Biochemist: A histidine in a target loop, with four antibody side chains gathered around it, stands out at this site. The target is an alpha/beta hydrolase from Nocardia, or possibly one domain of it, and the binder is an antibody Fv.

Target sequence: MTDPATPRPHEPDLHLSIFFHGARLDFAACRTAALHFIQEWHAREHEPVTIVPGPTRGLARLPCERLYLEP

Starting Fv: VH: QVQLVQSGAEVKKPGASVKVSCKAFGYTFTHHSIHWVRQAPGQGLEWVGWIYPKDGKTNYAQKFQGRVTMTRDTSISTAYMELSRLRSDDTAVYYCARFNDDLLGLDIWGQGTMVTVSS VL: DIQMTQSPSSVSASVGDRVTIACRASESIYNLLNWYQQRPGKAPQLLIYAASYLQSGVPSRFSGSGSGTDFTLTINSLQPEDFATYYCQQIASDPLTFGGGTKLEIK

Predicted complex (target, then binder):
Amino acid sequence: MTDPATPRPHEPDLHLSIFFHGARLDFAACRTAALHFIQEWHAREHEPVTIVPGPTRGLARLPCERLYLEP
Amino acid sequence: QVQLVQSGAEVKKPGASVKVSCKAFGYTFTHHSIHWVRQAPGQGLEWVGWIYPKDGKTNYAQKFQGRVTMTRDTSISTAYMELSRLRSDDTAVYYCARFNDDLLGLDIWGQGTMVTVSS
Amino acid sequence: DIQMTQSPSSVSASVGDRVTIACRASESIYNLLNWYQQRPGKAPQLLIYAASYLQSGVPSRFSGSGSGTDFTLTINSLQPEDFATYYCQQIASDPLTFGGGTKLEIK
Repeated sequence: MTDPATPRPHEPDLHLSIFFHGARLDFAACRTAALHFIQEWHAREHEPVTIVPGPTRGLARLPCERLYLEP
Repeated sequence: QVQLVQSGAEVKKPGASVKVSCKAFGYTFTHHSIHWVRQAPGQGLEWVGWIYPKDGKTNYAQKFQGRVTMTRDTSISTAYMELSRLRSDDTAVYYCARFNDDLLGLDIWGQGTMVTVSS
Repeated sequence: DIQMTQSPSSVSASVGDRVTIACRASESIYNLLNWYQQRPGKAPQLLIYAASYLQSGVPSRFSGSGSGTDFTLTINSLQPEDFATYYCQQIASDPLTFGGGTKLEIK
């Protein structure tokens, strides 16, 4: 079951695990936004993002998720 | 238990249409997309598309655009795939499968429906 | 569309052997790769998800590895029931394309 707050209810959500400034941050994002975010994140040479399998219920949505749906 | 049960084998002539059914048991039908995958005799698996039963939204592989229609009837937990203007290279076993959002994979498959297209 | 290339197309091996099957994606799919086992006359079954996680009920002699574009499925100590065809599938982008399959024959 997808999160009602997802901008793409027909897409699966991905669990993104991000290491930033000494902290592990965990978010849910729809597949499209998640993959675009990862591309931009890696383009800035930040630490690699991990896609963690499993349920995404209870995770905060990726900040600015909808902006990553744009080309 | 959780399962998908498909309609029986079909024999069709070129130019006809076929409609295959896929009935879901043991889980909430509207919570998971149903994917259709076909396999020609002796060949590999080919992804056809998916339907999301809650609202009927679909996405089809480009190869099948204009010939495939996926529908569902939520009152009987059944998905359908209709393929029109059949040709001999549409001869295949057609599977329905549930996409598990937690695993991100096709975890439950129907038994398959053989569709034979011959003159 | 993301193309999935599987090799070898077939392999013949003996019970007890170690078998490795390769799958390569035409662009990075991160860990968004599944493996399926299909026994003759049967529907496929999910074997491995997220590149390396075993589906419930799958014996520990199966393992998956890789990320990005290059992935492997390994069967340690091959058993007679492992006679099947194995398929990888990417789920990073629709269409959710499969590899061409690897047929494993037991000598």

How do they fit together?

Structural biologist: That histidine is target His10, and around it sit VH Trp50, Tyr52, Asp55 and Lys57, numbered sequentially along each chain. VL covers a hydrophobic patch formed by target Leu14, Leu35, Ile38 and Ile51, rests against target Pro53, and makes polar contacts with target Arg31. All the structures and binding effects here are computed, and would need experiments to confirm them.

Biochemist: With the starting Fv as the reference, what does VL Ala92 to Leu do?

Structural biologist: The alanine's backbone hydrogen-bonds to target Arg31. Predicted binding is far weaker with leucine. The mutant has no reliable bound arrangement, so I can only suggest that a larger, branched side chain crowds this spot.

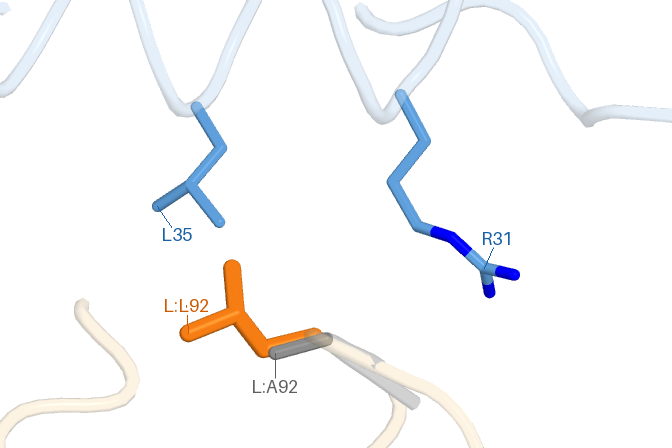
VL Ala92 to Leu beside target Arg31 and Leu35, with the old side chain gray, the new one orange and the target residues blue. The close-ups each come from a single predicted structure, whose polar contacts are dashed; a bond that most other predictions lack is treated as absent in the text.

Biochemist: What about VL Ala92 to Met, together with VH Lys57 to Tyr?

Structural biologist: The alanine bonds to target Arg31, and the lysine lies against target His10. This mutant comes out behind in the prediction. Tyrosine still meets His10, and VH Leu104 gains contact with target Leu14. Methionine reaches target Leu35, but its backbone no longer bonds to Arg31. That loss may outweigh the added packing, though either substitution could be responsible.

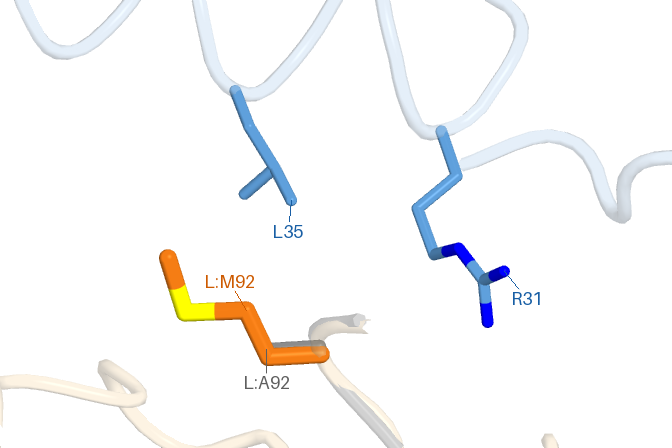
VL Ala92 to Met, with target Arg31 and Leu35.

Biochemist: And VL Tyr30 to Leu?

Structural biologist: This CDR-L1 tyrosine lies across target Leu35, Ile38 and Ile51. Replacing it is predicted to be very harmful. Leucine touches the same residues, and VH Leu104 picks up target Leu14, so the contacts alone don't explain the drop. Perhaps a broad ring covers the patch more fully.

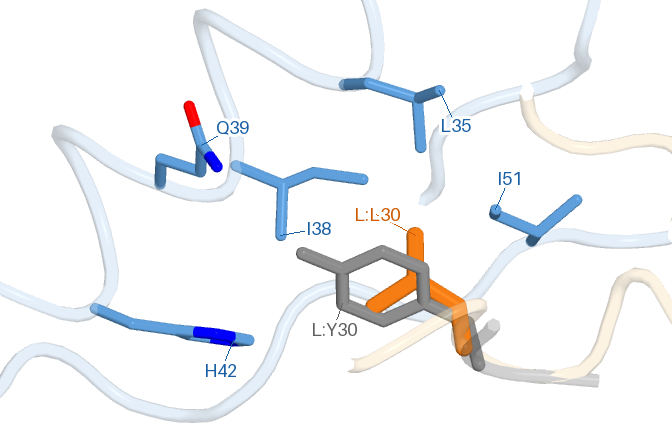
VL Tyr30 to Leu, near target Leu35, Ile38 and Ile51.

Biochemist: In CDR-H3, how does VH Asp101 to Asn fare?

Structural biologist: The aspartate only grazes target Thr2 and Pro12. The substitution is predicted to be harmless but brings no gain, so the reference stays. Asparagine just brushes target Met1, and with so little contact the charge probably matters little.

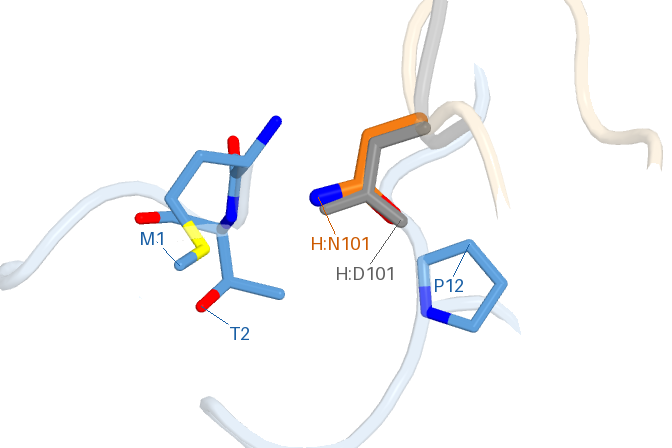
VH Asp101 to Asn, with target Met1, Thr2 and Pro12.

Biochemist: Suppose VH Asp101 to Thr is paired with VH Asp55 to Leu.

Structural biologist: While Asp101 is peripheral, Asp55 in CDR-H2 sits against target His10 and hydrogen-bonds to it. The pair comes out far behind in the prediction, with no dependable placement on the target. Leucine's side chain cannot make that bond, which is a plausible cause, but the threonine could also disturb CDR-H3.

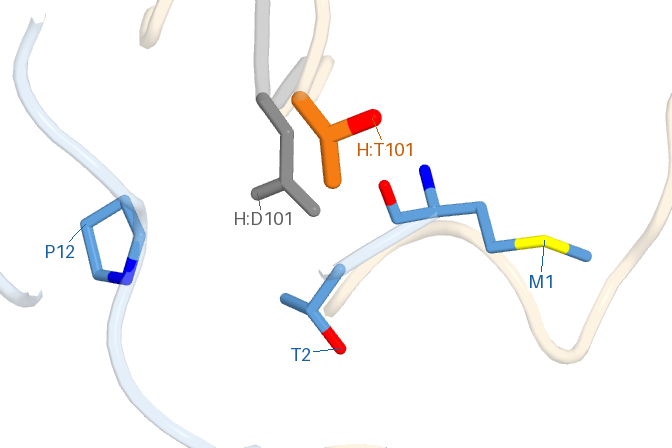
VH Asp101 to Thr, laid onto the reference's pose, with target Met1, Thr2 and Pro12.

Biochemist: What happens with VH Asp55 to Gln and VH Leu104 to Tyr?

Structural biologist: Asp55 has its bond to target His10, and Leu104 in CDR-H3 rests on target Pro12. Predicted binding is weaker. The tyrosine hydrogen-bonds to the backbone of target Asp13 and His15 and contacts target Leu14 and Pro53. VH Tyr52 also engages target Pro9, and VH Asp101 settles against Pro12. However, glutamine gives up His10 and only skims Pro9, while VH His31 leaves target Met1. The new contacts apparently don't repay those losses, though I can't separate the substitutions.

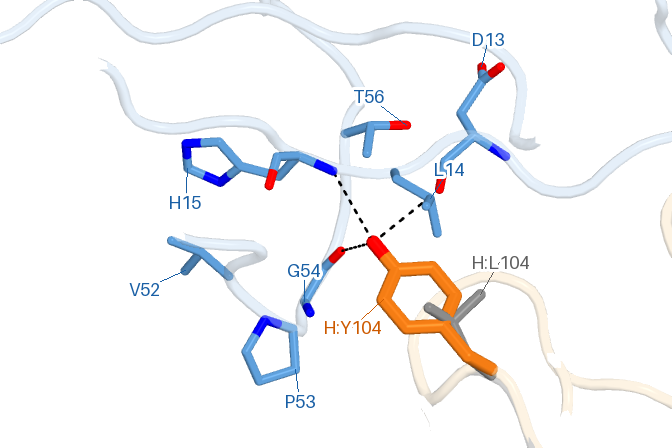
VH Leu104 to Tyr, among target Asp13, Leu14, His15 and Pro53.

Biochemist: How about VH Asp102 to His with VL Tyr53 to Ile?

Structural biologist: Asp102 forms a salt bridge with target Arg57, touches target Pro55 and shares a backbone hydrogen bond with target Gly54. The CDR-L2 tyrosine leans on target Pro53. Together the substitutions are predicted to be very harmful, and no trustworthy complex emerges. Removing a negative charge beside an arginine could be costly, but neither change is seen alone.

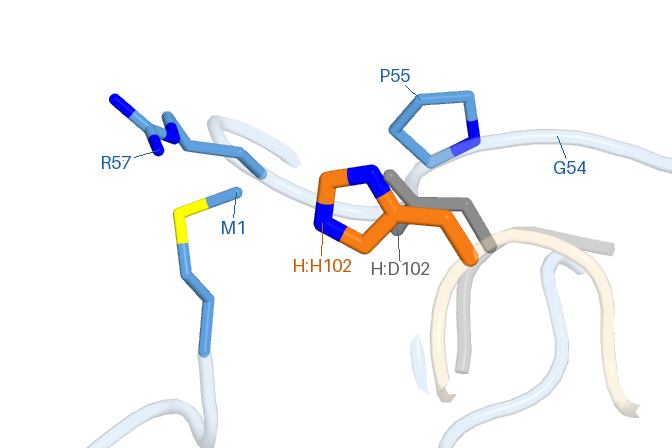
VH Asp102 to His, with target Gly54, Pro55 and Arg57.

Biochemist: And VH Leu104 to Asn with VL Tyr30 to Gly?

Structural biologist: The leucine contacts target Pro12, and the tyrosine spans target Leu35, Ile38 and Ile51. In the prediction, this mutant falls behind. Asparagine only brushes target Pro12, Asp13 and Leu14, and glycine makes no lasting contact, so lost hydrophobic packing is the likely cost. The contacts don't explain why the drop is smaller than with leucine at VL position 30.

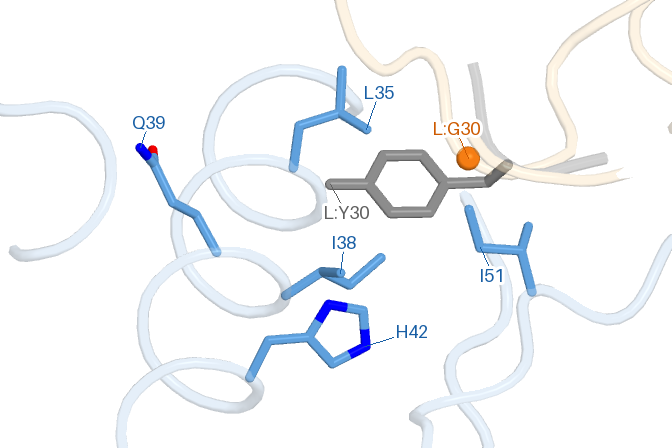
VL Tyr30 to Gly, near target Leu35, Ile38 and Ile51.

Biochemist: What does VH Lys57 to Trp do on its own?

Structural biologist: This CDR-H2 lysine flanks target His10. Predicted binding is stronger with tryptophan, and the mutant becomes the reference. The partner is still His10, so the large indole may simply offer the histidine ring a better surface in this setting. That isn't a general case for aromatics, since the earlier pair containing tyrosine here comes out behind.

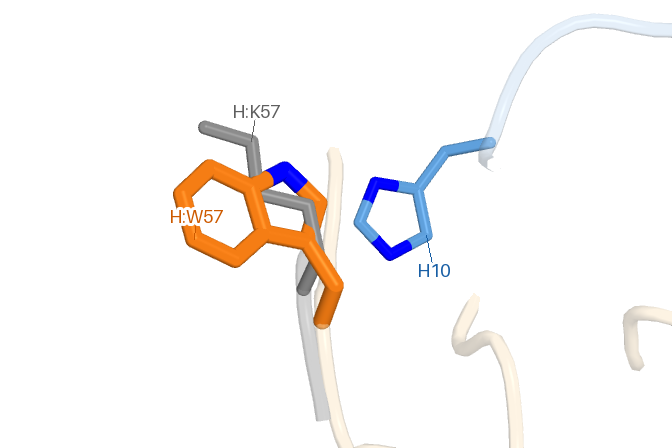
VH Lys57 to Trp, beside target His10.

Biochemist: With that tryptophan in place, what about VH Asp101 to Asn?

Structural biologist: Here the aspartate lightly touches target Met1 and Pro12. The prediction comes out about level, and the substitution isn't kept. Asparagine again only grazes Met1, apparently too little contact to matter.

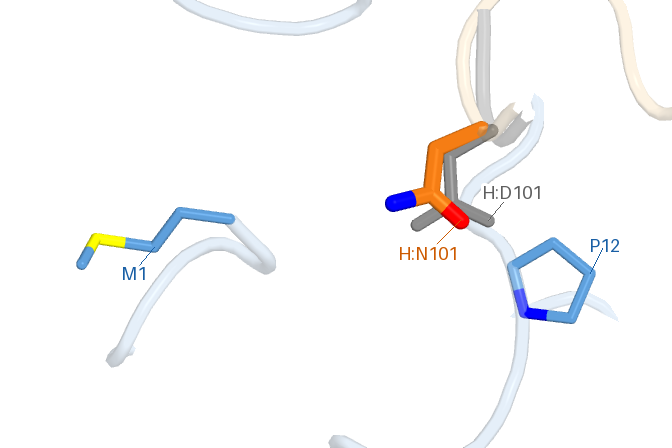
VH Asp101 to Asn, with target Met1 and Pro12.

Biochemist: In CDR-L3, what about VL Ile91 to Tyr?

Structural biologist: The isoleucine hydrogen-bonds to target Arg31 through its backbone. Predicted binding is essentially unchanged, so the reference stands. Tyrosine keeps the same bond, which presumably depends little on which of these side chains is present.

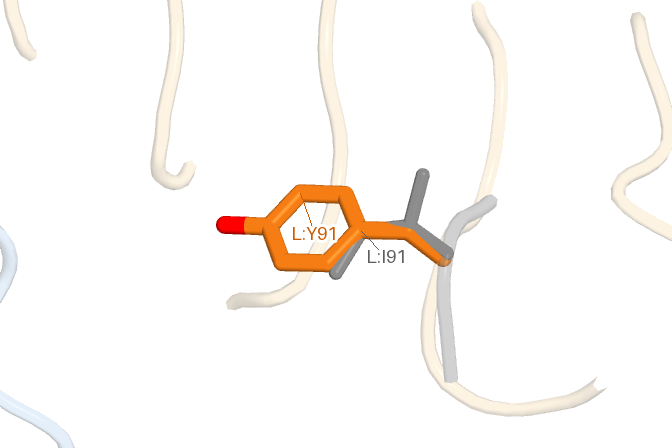
VL Ile91 to Tyr, with no target residue close enough to be drawn.

Biochemist: And VL Tyr30 to Ile?

Structural biologist: The tyrosine still covers target Leu35, Ile38 and Ile51. Isoleucine is predicted to be harmful. It reaches the same partners, but VL Leu32 loses target Leu35, and VH Asp102 loses its salt bridge to target Arg57 while gaining contact with target Gly54. Taken with the leucine and glycine mutants, this suggests that the ring's shape helps seat the Fv.

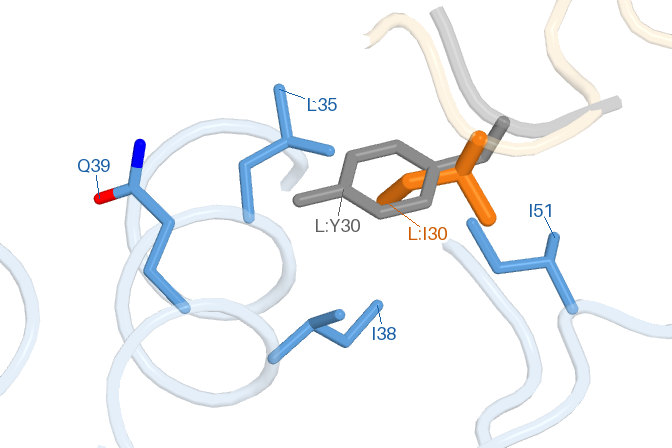
VL Tyr30 to Ile, near target Leu35, Ile38 and Ile51.

Biochemist: What if VH Ser33 to Ile accompanies VH Asp101 to Asn?

Structural biologist: The CDR-H1 serine has no consistent contact, and the aspartate just skims target Met1 and Pro12. This mutant comes out ahead in the prediction, and both substitutions pass into the reference. Isoleucine presses against target His10. Asparagine now contacts Pro12 and hydrogen-bonds to the backbone of target Asp13. Nearby, VH Asp102 gains packing against target Gly54, and VH Leu104 leaves Pro12. Because the asparagine alone is neutral, the gain seems to need the isoleucine, which may fill space beside His10 and help bring the amide within bonding reach.

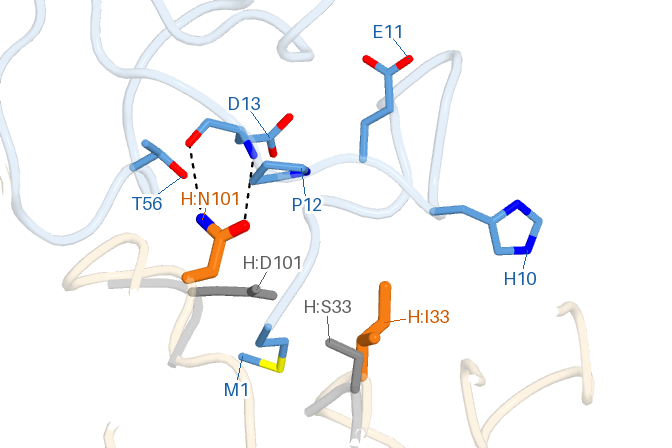
VH Ser33 to Ile and VH Asp101 to Asn, with target His10, Pro12 and Asp13.

Biochemist: How does VH Trp57 to Lys fare alongside VL Tyr53 to Asn?

Structural biologist: The tryptophan lies against target His10, and the tyrosine against target Pro53. The combination is predicted to be helpful and becomes the reference. The restored lysine keeps the His10 contact, while the new asparagine hardly reaches Pro53. VH Tyr52 gains target Pro9, VH Asn101 shifts its packing from target Pro12 to Asp13, and VH Asp55 lets go of His10 altogether. These contacts offer no clear explanation. Tryptophan's earlier advantage might point to the VL substitution, but the surroundings now differ, so neither can take the credit.

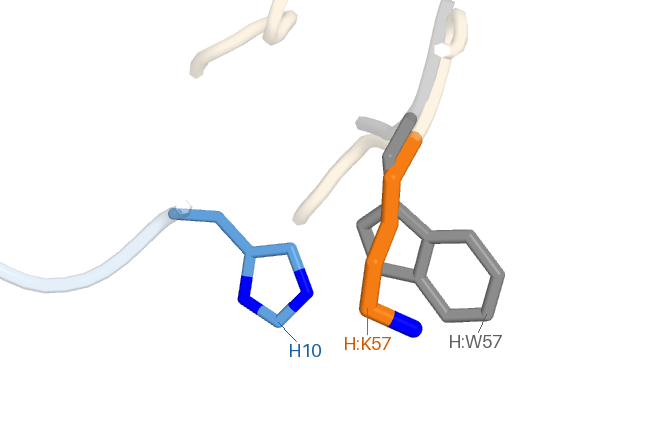
VH Trp57 to Lys, beside target His10.

Biochemist: What about VH Ile33 to Val with VH Leu104 to Lys?

Structural biologist: The isoleucine contacts target His10, and the leucine now rests on target Leu14. Predicted binding is far weaker, so neither substitution is kept. Valine still reaches His10, but lysine finds no stable partner. VH Asn101 loses its hold on target Asp13, and VH Asp102 its backbone bond to target Gly54, although Asn101 regains target Pro12 and VH Leu103 meets target Pro53. A charge beside hydrophobic Leu14 may unsettle CDR-H3, and the smaller valine could contribute too.

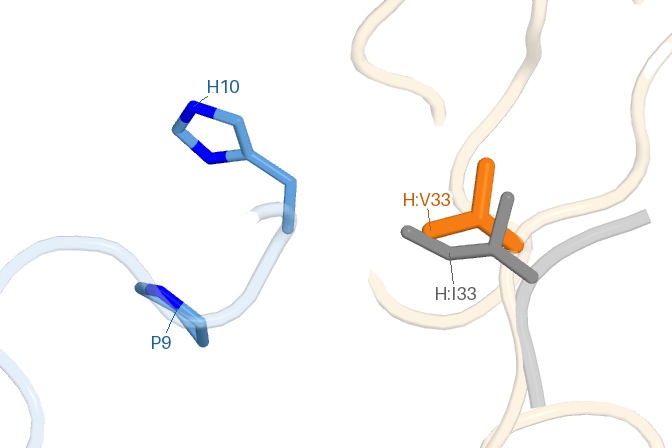
VH Ile33 to Val, with target Pro9 and His10.

Biochemist: Which design is best overall?

Structural biologist: It is the one carrying VH Ser33 to Ile, VH Asp101 to Asn and VL Tyr53 to Asn, with VH Lys57 as at the start. Its predicted binding is far stronger than the starting Fv's, and its interface is modelled with confidence.

Its sequence: VH: QVQLVQSGAEVKKPGASVKVSCKAFGYTFTHHIIHWVRQAPGQGLEWVGWIYPKDGKTNYAQKFQGRVTMTRDTSISTAYMELSRLRSDDTAVYYCARFNNDLLGLDIWGQGTMVTVSS VL: DIQMTQSPSSVSASVGDRVTIACRASESIYNLLNWYQQRPGKAPQLLIYAASNLQSGVPSRFSGSGSGTDFTLTINSLQPEDFATYYCQQIASDPLTFGGGTKLEIK

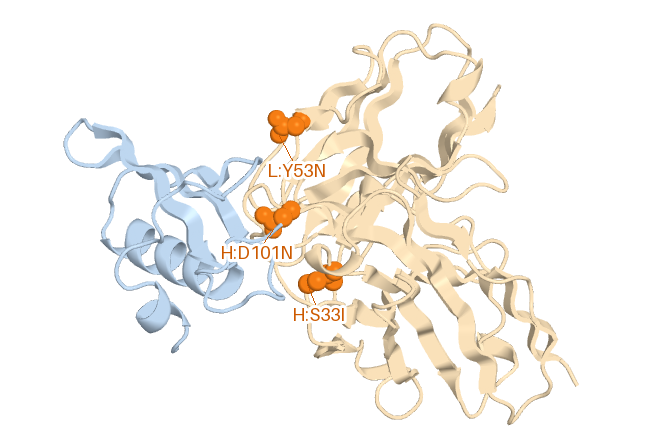
The whole final complex, with the target pale blue, the binder pale orange and the side chains that differ from the start as orange spheres.

Biochemist: So what does this target want from a binder?

Structural biologist: The predictions favor enclosing target His10 with aromatic VH Trp50 and Tyr52 and hydrophobic VH Ile33, with either lysine or tryptophan workable at VH position 57. In CDR-H3, they favor Phe99 against target Pro12, an amide at 101 bonding to target Asp13 when VH Ile33 is present, Asp102 along target Gly54 and Pro55, and leucine at 104 against target Leu14.

On VL, they favor the ring of Tyr30 and aliphatic Leu32 over the hydrophobic patch, with Asn31 bonding to the backbone of target Ile51. Target Arg31 is met by acidic VL Asp94 and the backbones of VL positions 91 and 92, where 91 tolerates tyrosine and 92 seems best kept small. VL Tyr49 and Ala50 cover target Pro53 without needing a ring at VL position 53.

The predictions argue against bulk at VL position 92 and against trading VL Tyr30 for an aliphatic side chain. More tentatively, since the evidence comes from paired substitutions, they discourage replacing VH Asp55 or Asp102, or putting a polar or charged side chain at VH position 104.